# Fitting a helical minibinder to thioredoxin

A tryptophan sits just ahead of the paired active-site cysteines in this Lachnospiraceae thioredoxin, offering its broad aromatic ring to a binding partner. Our starting partner is a minibinder of 90 residues.

Target thioredoxin: MVSLKSEDFENSVLNNNKLVMIDFYAVWCGPCKMVSPIIEEIAEEYKDVCDVFKLDIDVAPDVATKYNVLAVPTIIFFKDGKAVDTIVGAVPKTELVSKIEKYK

Starting binder: DEEDEEELANYSESNIRIARMMLRIASEAEDEEEFAELFLEELREEAENGDDIYKQYYRLFMDPDSLEHNVRFMRRQFRRLIRILRRRLR

Predicted structure:
Amino acid sequence: MVSLKSEDFENSVLNNNKLVMIDFYAVWCGPCKMVSPIIEEIAEEYKDVCDVFKLDIDVAPDVATKYNVLAVPTIIFFKDGKAVDTIVGAVPKTELVSKIEKYK
Amino acid sequence: DEEDEEELANYSESNIRIARMMLRIASEAEDEEEFAELFLEELREEAENGDDIYKQYYRLFMDPDSLEHNVRFMRRQFRRLIRILRRRLR
């Protein structure tokens, strides 16, 4: 699972033909650490239909601001170059999978 | 102001409502700890009666390990929006 920098965002996310799921996180964020293993499971299980990335909001603050990330963890789904759905907070794996099935 | 209206269009109604909460609480709270406590209470009220997004924020902000950091982060993210909202109160 790849951690994005600002310079990678356009090609990895906006120019991507697949559904993209991004885990916006910070190193100071306890709940983010609880979500990370779930995100890694999904990245492997759904690699054929969804590319999964993470993004440190302190490393790429311009991206976090552009997409109105207001708290961490926040998970944003992108399809066809646009943000299509947002989940704020740590959620069960089943909720993330449900979103993947909806947008794939 | 025309620039302010254009920038406001970039924010959802829920983002604007949360920013208004923060603006109001900033006038009442004496420090960051009190700000976070008042903000959490306002989120709870919105979560009971509002959009699912408020339920998501409330659940996240209830975590004491990240409460003050996430409040500080959200205030940073809202800096421009709050400045616009403050101007429109005049």

Binder helix 5 lies against target W28 and the target loop from V69 to V72, while helix 4 reaches across to target V88 and G89. All structures and effects described here are model predictions, and none has been checked by experiment. Each variant is compared with the parent sequence, meaning the best design up to that point.

## 1. What does phenylalanine do at binder position 60?

L60F, in helix 4, makes a far poorer predicted binder. The original leucine rests against target A71, V72 and G89, but with phenylalanine the binder cannot be placed reliably. The rigid ring may be too bulky for this close approach, and leucine stays.

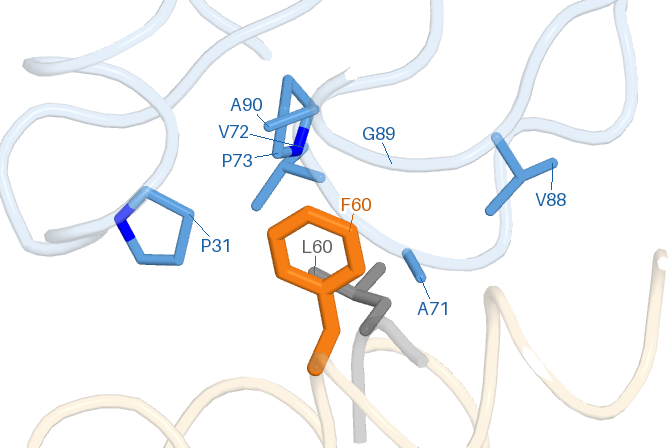
L60F, with the old side chain in gray, the new one in orange and target residues, including A71, V72 and G89, in blue. Dashes in these pictures mark polar contacts in a single prediction; only those that persist from model to model count as bonds in the text.

## 2. How do longer side chains fare in place of two asparagines?

N15M/N70Q brings a large predicted gain and becomes the parent sequence. In helix 2, N15 only grazes target N68 and L70, whereas methionine settles against both. In helix 5, Q70 gives up contact with target A71 but keeps the packing on target W28 and the hydrogen bond to the target V72 backbone.

Binder S66 also meets target W28, and binder Q77 adds a hydrogen bond to the target A64 backbone. Better burial of target L70 plausibly helps, though this variant cannot divide the credit.

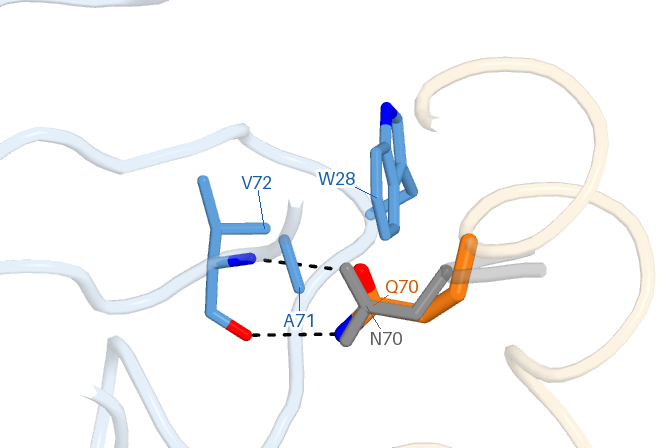
N70Q beside target W28, A71 and V72.

## 3. What happens with methionine at position 73?

F73M ranks far lower and is discarded. The phenylalanine projects from helix 5 into the middle of the site, touching target W28, I57, V69, L70 and A71. Methionine holds no lasting contact, and the binder adopts a different pose. Hydrophobicity alone seems insufficient here without the flat shape of the ring.

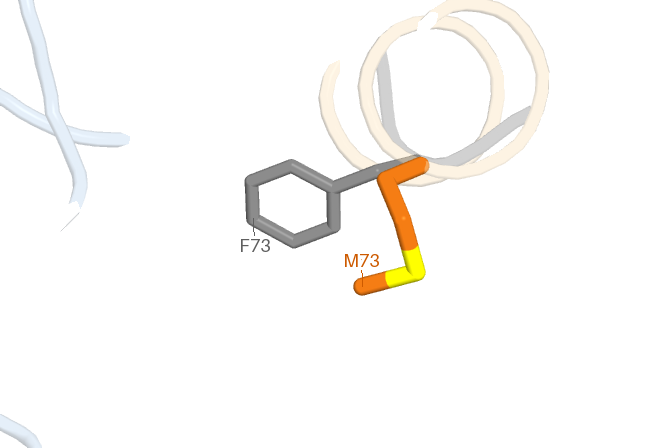
F73M with the old binder overlaid on the new pose and no target residue near enough to draw.

## 4. How do beta-branched residues fare at positions 15 and 60?

M15T/L60I is a predicted loss, so the parent sequence stands. The shorter threonine still touches target L70 but no longer reaches target N68. Isoleucine trades the leucine's contacts with target P31 and V72 for target A71 and V88, keeping G89, while binder D63 picks up target P31. From this pair alone, either replacement could be responsible.

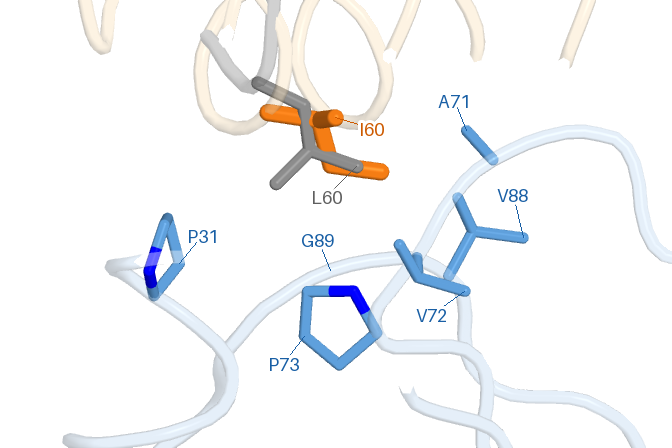
L60I among target P31, A71, V72, P73, V88 and G89.

## 5. What do arginine and alanine do at positions 77 and 78?

With Q77R/F78A in helix 5, the design is a much poorer predicted binder and is dropped. Q77 hydrogen-bonds to target T65 and the backbone of target A64 and V69, and it also leans on target L70. Arginine keeps only the T65 bond and adds one to the target P61 backbone. Alanine, meanwhile, hardly reaches target L70, which F78 covers. Both lost hydrogen bonds and thinner packing could contribute.

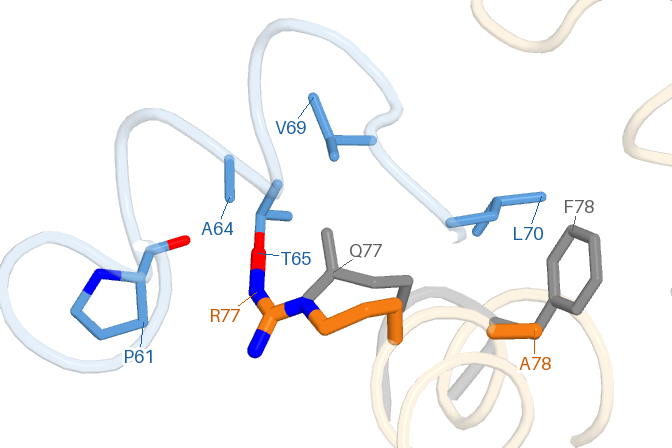
Q77R/F78A with target P61, A64, T65, V69 and L70.

## 6. What about glutamine at 66 with tyrosine at 77?

S66Q/Q77Y produces a large predicted loss and is not kept. On helix 5, residue 66 shifts from target W28 to P31. Tyrosine lies against target T65 and bonds to the target I57 backbone, replacing the whole Q77 network, and binder L60 loses target V72. A slender amide that both donates and accepts hydrogen bonds may suit position 77 better, although its effect is not isolated.

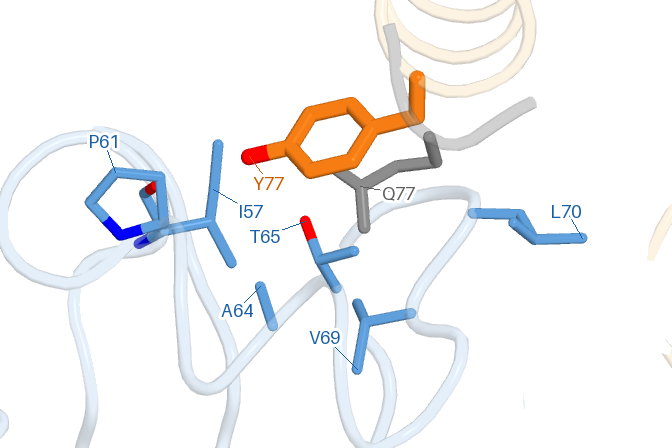
Q77Y near target I57, P61, A64, T65, V69 and L70.

## 7. How does glutamine behave at position 73?

F73Q ranks far below the parent sequence, which keeps its phenylalanine. Without the ring between target W28, I57 and the V69 to A71 stretch, no dependable pose emerges. A polar amide is probably a poor match for this hydrophobic patch, and like methionine it lacks an aromatic face.

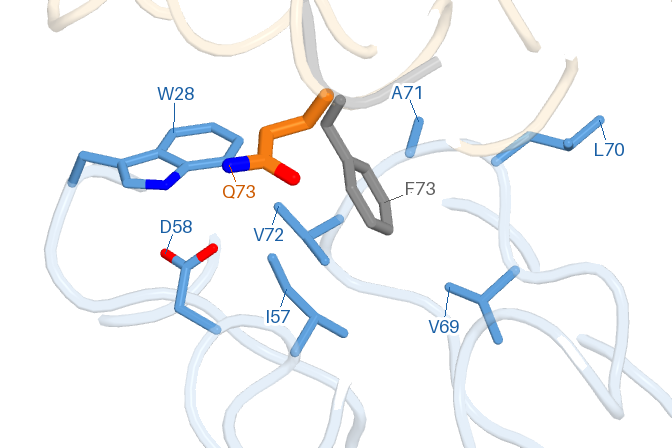
F73Q overlaid on the parent pose, with target residues including W28, I57, L70 and A71.

## 8. What does isoleucine at 60 do alone?

L60I is a better predicted binder and is carried forward. As before, the side chain moves from target P31 and V72 to target A71 and V88 while staying on G89. Binder S66 loses its packing against target W28.

Isoleucine branches closer to the backbone, which may fit this spot better than leucine or phenylalanine does. The result also points to M15T as the cause of the loss in variant 4.

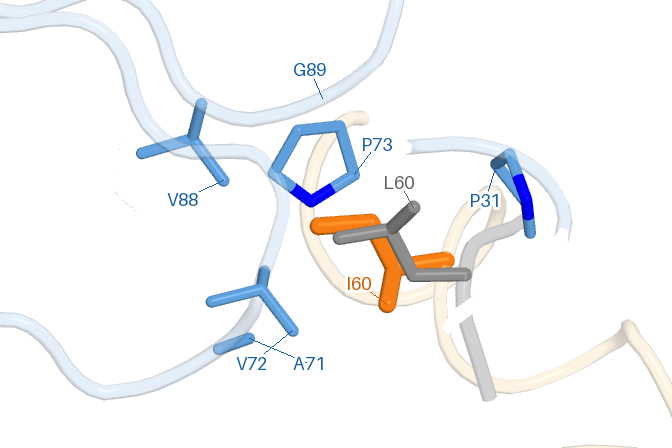
L60I shown against target P31, A71, V72, P73, V88 and G89.

## 9. How do hydrophobic residues fare at positions 66 and 76?

A large predicted loss follows from S66W/R76L, and the pair is set aside. Serine only brushes target W28, whereas tryptophan lies against target W28, G30 and P31. Further along helix 5, however, leucine forfeits the arginine's salt bridge to target D58 and its hydrogen bond to the target I57 backbone. The added packing may not make up for those polar links, or the tryptophan may itself be awkward.

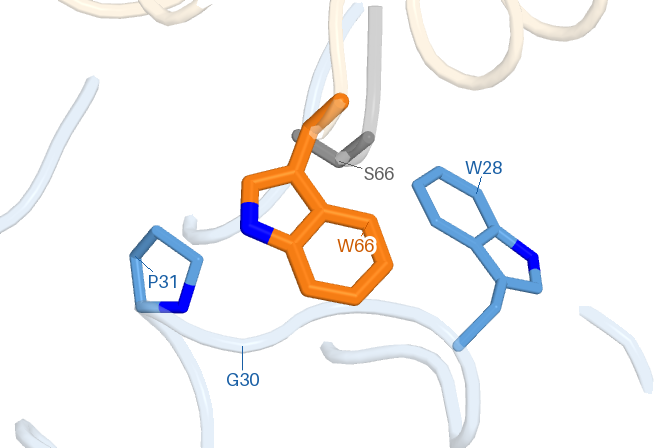
S66W next to target W28, G30 and P31.

## 10. What happens with methionine at 56 and valine at 73?

Q56M/F73V is a far poorer predicted binder and goes no further. In the parent sequence, Q56 in helix 4 touches target V88 and F73 fills the center of the site. The variant has no trustworthy pose. Given the other replacements at 73, the small valine is the likelier cause, though Q56M may contribute.

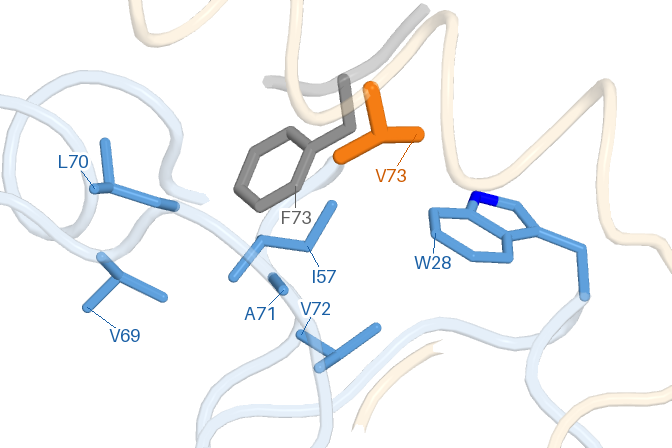
F73V overlaid on the parent pose, with target W28, I57 and V69 through V72.

## 11. Does reversing the charge at position 42 matter?

E42R ranks about level with the parent sequence and is not adopted. Neither glutamate nor arginine at this helix 3 position makes a persistent contact with the target, which probably explains the indifference to charge.

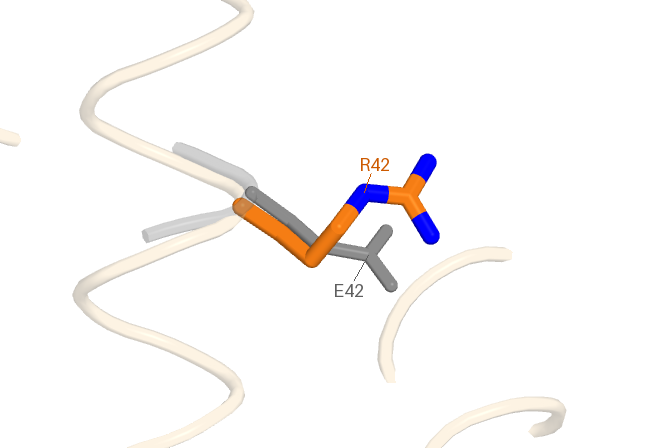
E42R, with no target residue close enough to show.

## 12. What does a polar residue do near the C terminus?

L89Q leaves the ranking essentially unchanged, so leucine remains. This binder loop position does not steadily engage the target with either side chain, and its polarity seems to matter little to the modelled interface.

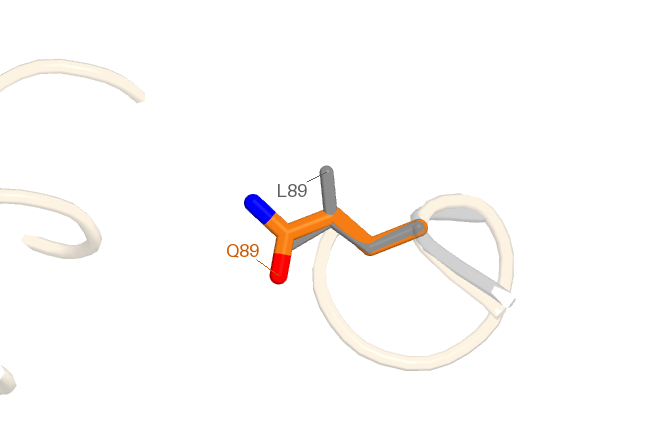
L89Q, with no target residue within drawing distance.

## 13. How do aliphatic side chains fare at positions 70 and 76?

Q70I/R76V ranks much lower and is rejected. In the parent sequence, Q70 touches target W28 and bonds to the target V72 backbone, while R76 links to target I57 and D58. Neither new side chain can form hydrogen bonds or a salt bridge, which may be why the binder's placement becomes uncertain. Both are also less comfortable in a helix, and their individual costs are unknown.

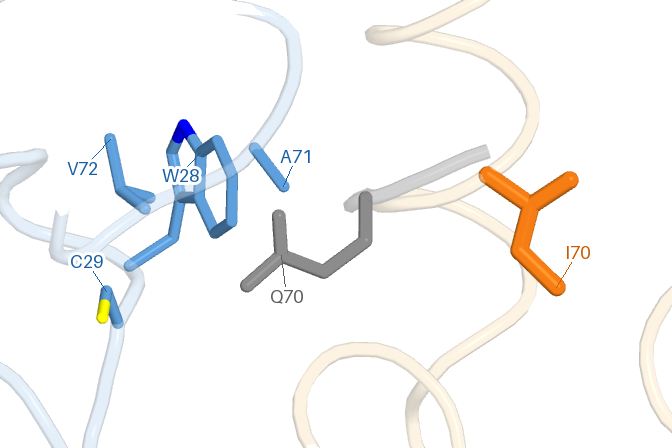
Q70I overlaid on the parent pose, beside target W28, C29, A71 and V72.

## 14. Does moving a methyl branch at position 18 matter?

I18L gives a predicted gain and joins the parent sequence. Isoleucine at this helix 2 position has no stable target contact, and leucine only skims target L70. So faint a touch does not explain the result. Leucine's stronger preference for helices, or better packing within the binder, might play a part.

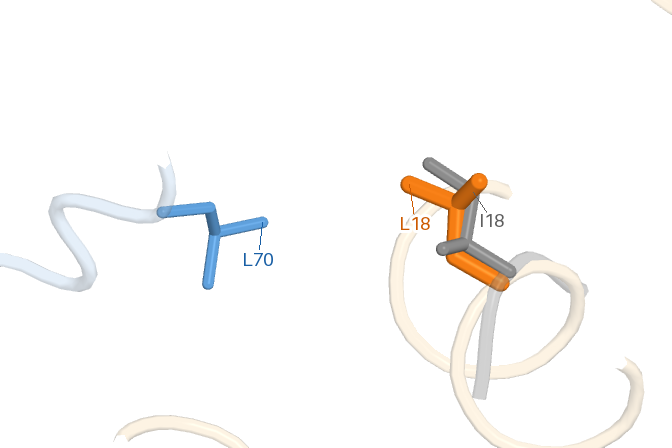
I18L with target L70.

## 15. What does asparagine do at position 59?

R59N brings neither a clear predicted gain nor a loss, and arginine is retained. Although it neighbors binder I60 in helix 4, position 59 makes no sustained target contact in either form. Adjacent residues in a helix point in different directions, so their roles can differ sharply.

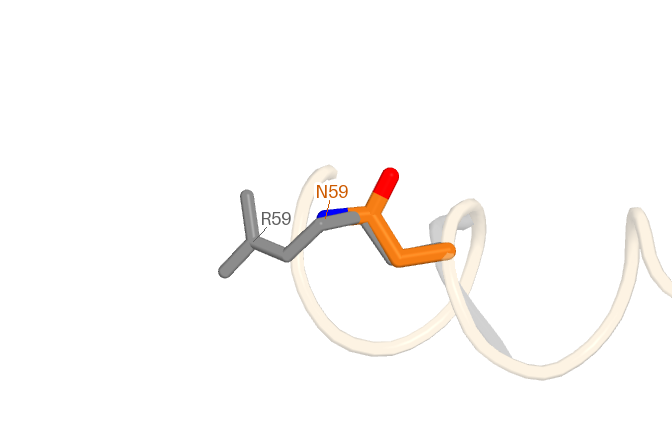
R59N, with no target residue near enough to appear.

## 16. How does leucine compare with tyrosine at position 57?

Y57L is a poorer predicted binder, so tyrosine stays. Its ring extends from helix 4 across target L70, A71 and V88, whereas leucine makes only glancing contact with the latter two. Binder Q77 also loses its packing on target L70. The ring's reach appears useful for spanning the target's loop and strand.

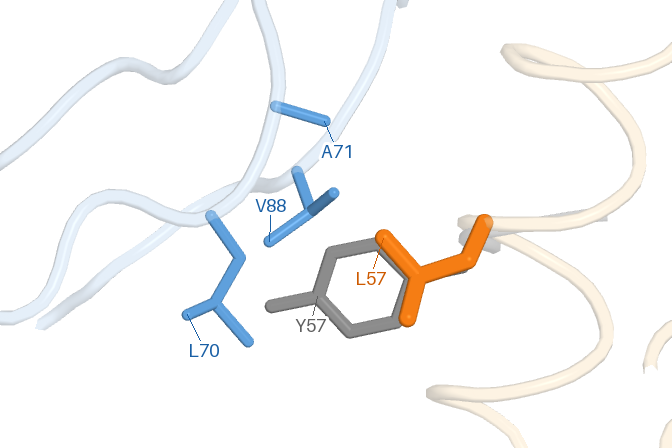
Y57L facing target L70, A71 and V88.

## 17. What do smaller side chains do at positions 43 and 74?

L43V/M74A leads to a large predicted loss and is left behind. M74 in helix 5 presses against target L70, which alanine scarcely reaches. Binder F61 also loses target A71, although binder Q56 gains a hydrogen bond to the target V88 backbone. Reduced hydrophobic packing is a plausible cause. Position 43 in helix 3 stays off the target, but valine there could disturb the binder's own fold.

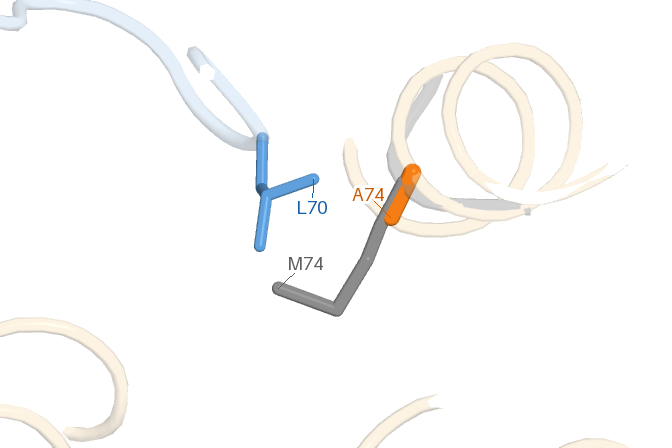
M74A alongside target L70.

## 18. What about lysine at 56 with glycine at 79?

Q56K/R79G ranks about the same as the parent sequence and is not taken up. Lysine rests on target V88 just as glutamine does, perhaps because both have a stretch of methylene groups to offer. Position 79 in helix 5 has no regular target contact before or after.

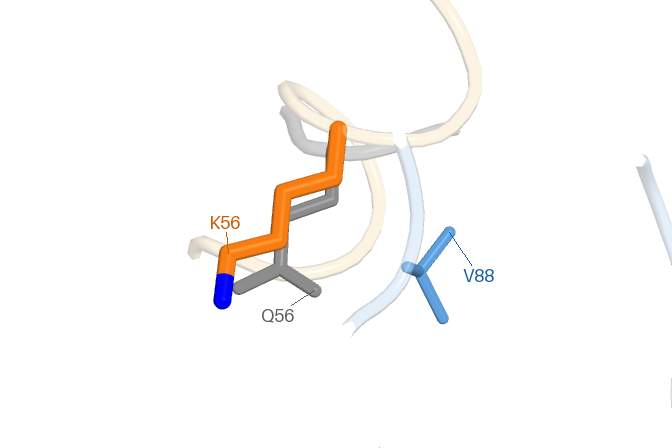
Q56K next to target V88.

## What does this target want from a binder?

The best design overall carries N15M/I18L/L60I/N70Q. It ranks far higher than the starting binder, and its interface is predicted with confidence.

Final binder: DEEDEEELANYSESMIRLARMMLRIASEAEDEEEFAELFLEELREEAENGDDIYKQYYRIFMDPDSLEHQVRFMRRQFRRLIRILRRRLR

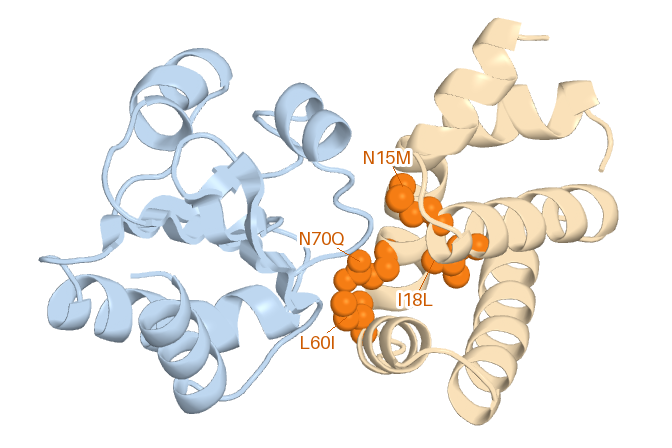
The final complex, with the target in pale blue, the binder in pale orange and the side chains changed by N15M/I18L/L60I/N70Q as orange spheres.

The predictions favor an aromatic center surrounded by close hydrophobic packing. Binder F73 sits between target W28, I57 and the V69 to A71 loop, and every variant that replaces it ranks far lower. Binder M15, Y57, M74 and F78 gather around target L70, with methionine preferred to threonine at 15 and tyrosine to leucine at 57. Isoleucine is the best of the residues tried at binder position 60, against target A71, V88 and G89. Leucine is favored at binder position 18, for reasons the contacts leave open.

Around that center, the predictions favor polar side chains that reach the target's backbone. Binder Q70 bonds to target V72, binder Q77 to target A64 and V69 as well as the T65 side chain, and binder R76 to target I57 while pairing with D58. The evidence for all three comes from paired replacements, so their separate contributions remain uncertain.

The changes to avoid, by these predictions, are removing the ring at 73, placing phenylalanine at 60, shrinking the side chains around target L70 and trading the polar links for hydrophobic ones. The replacements E42R, R59N, L89Q and Q56K/R79G make little predicted difference.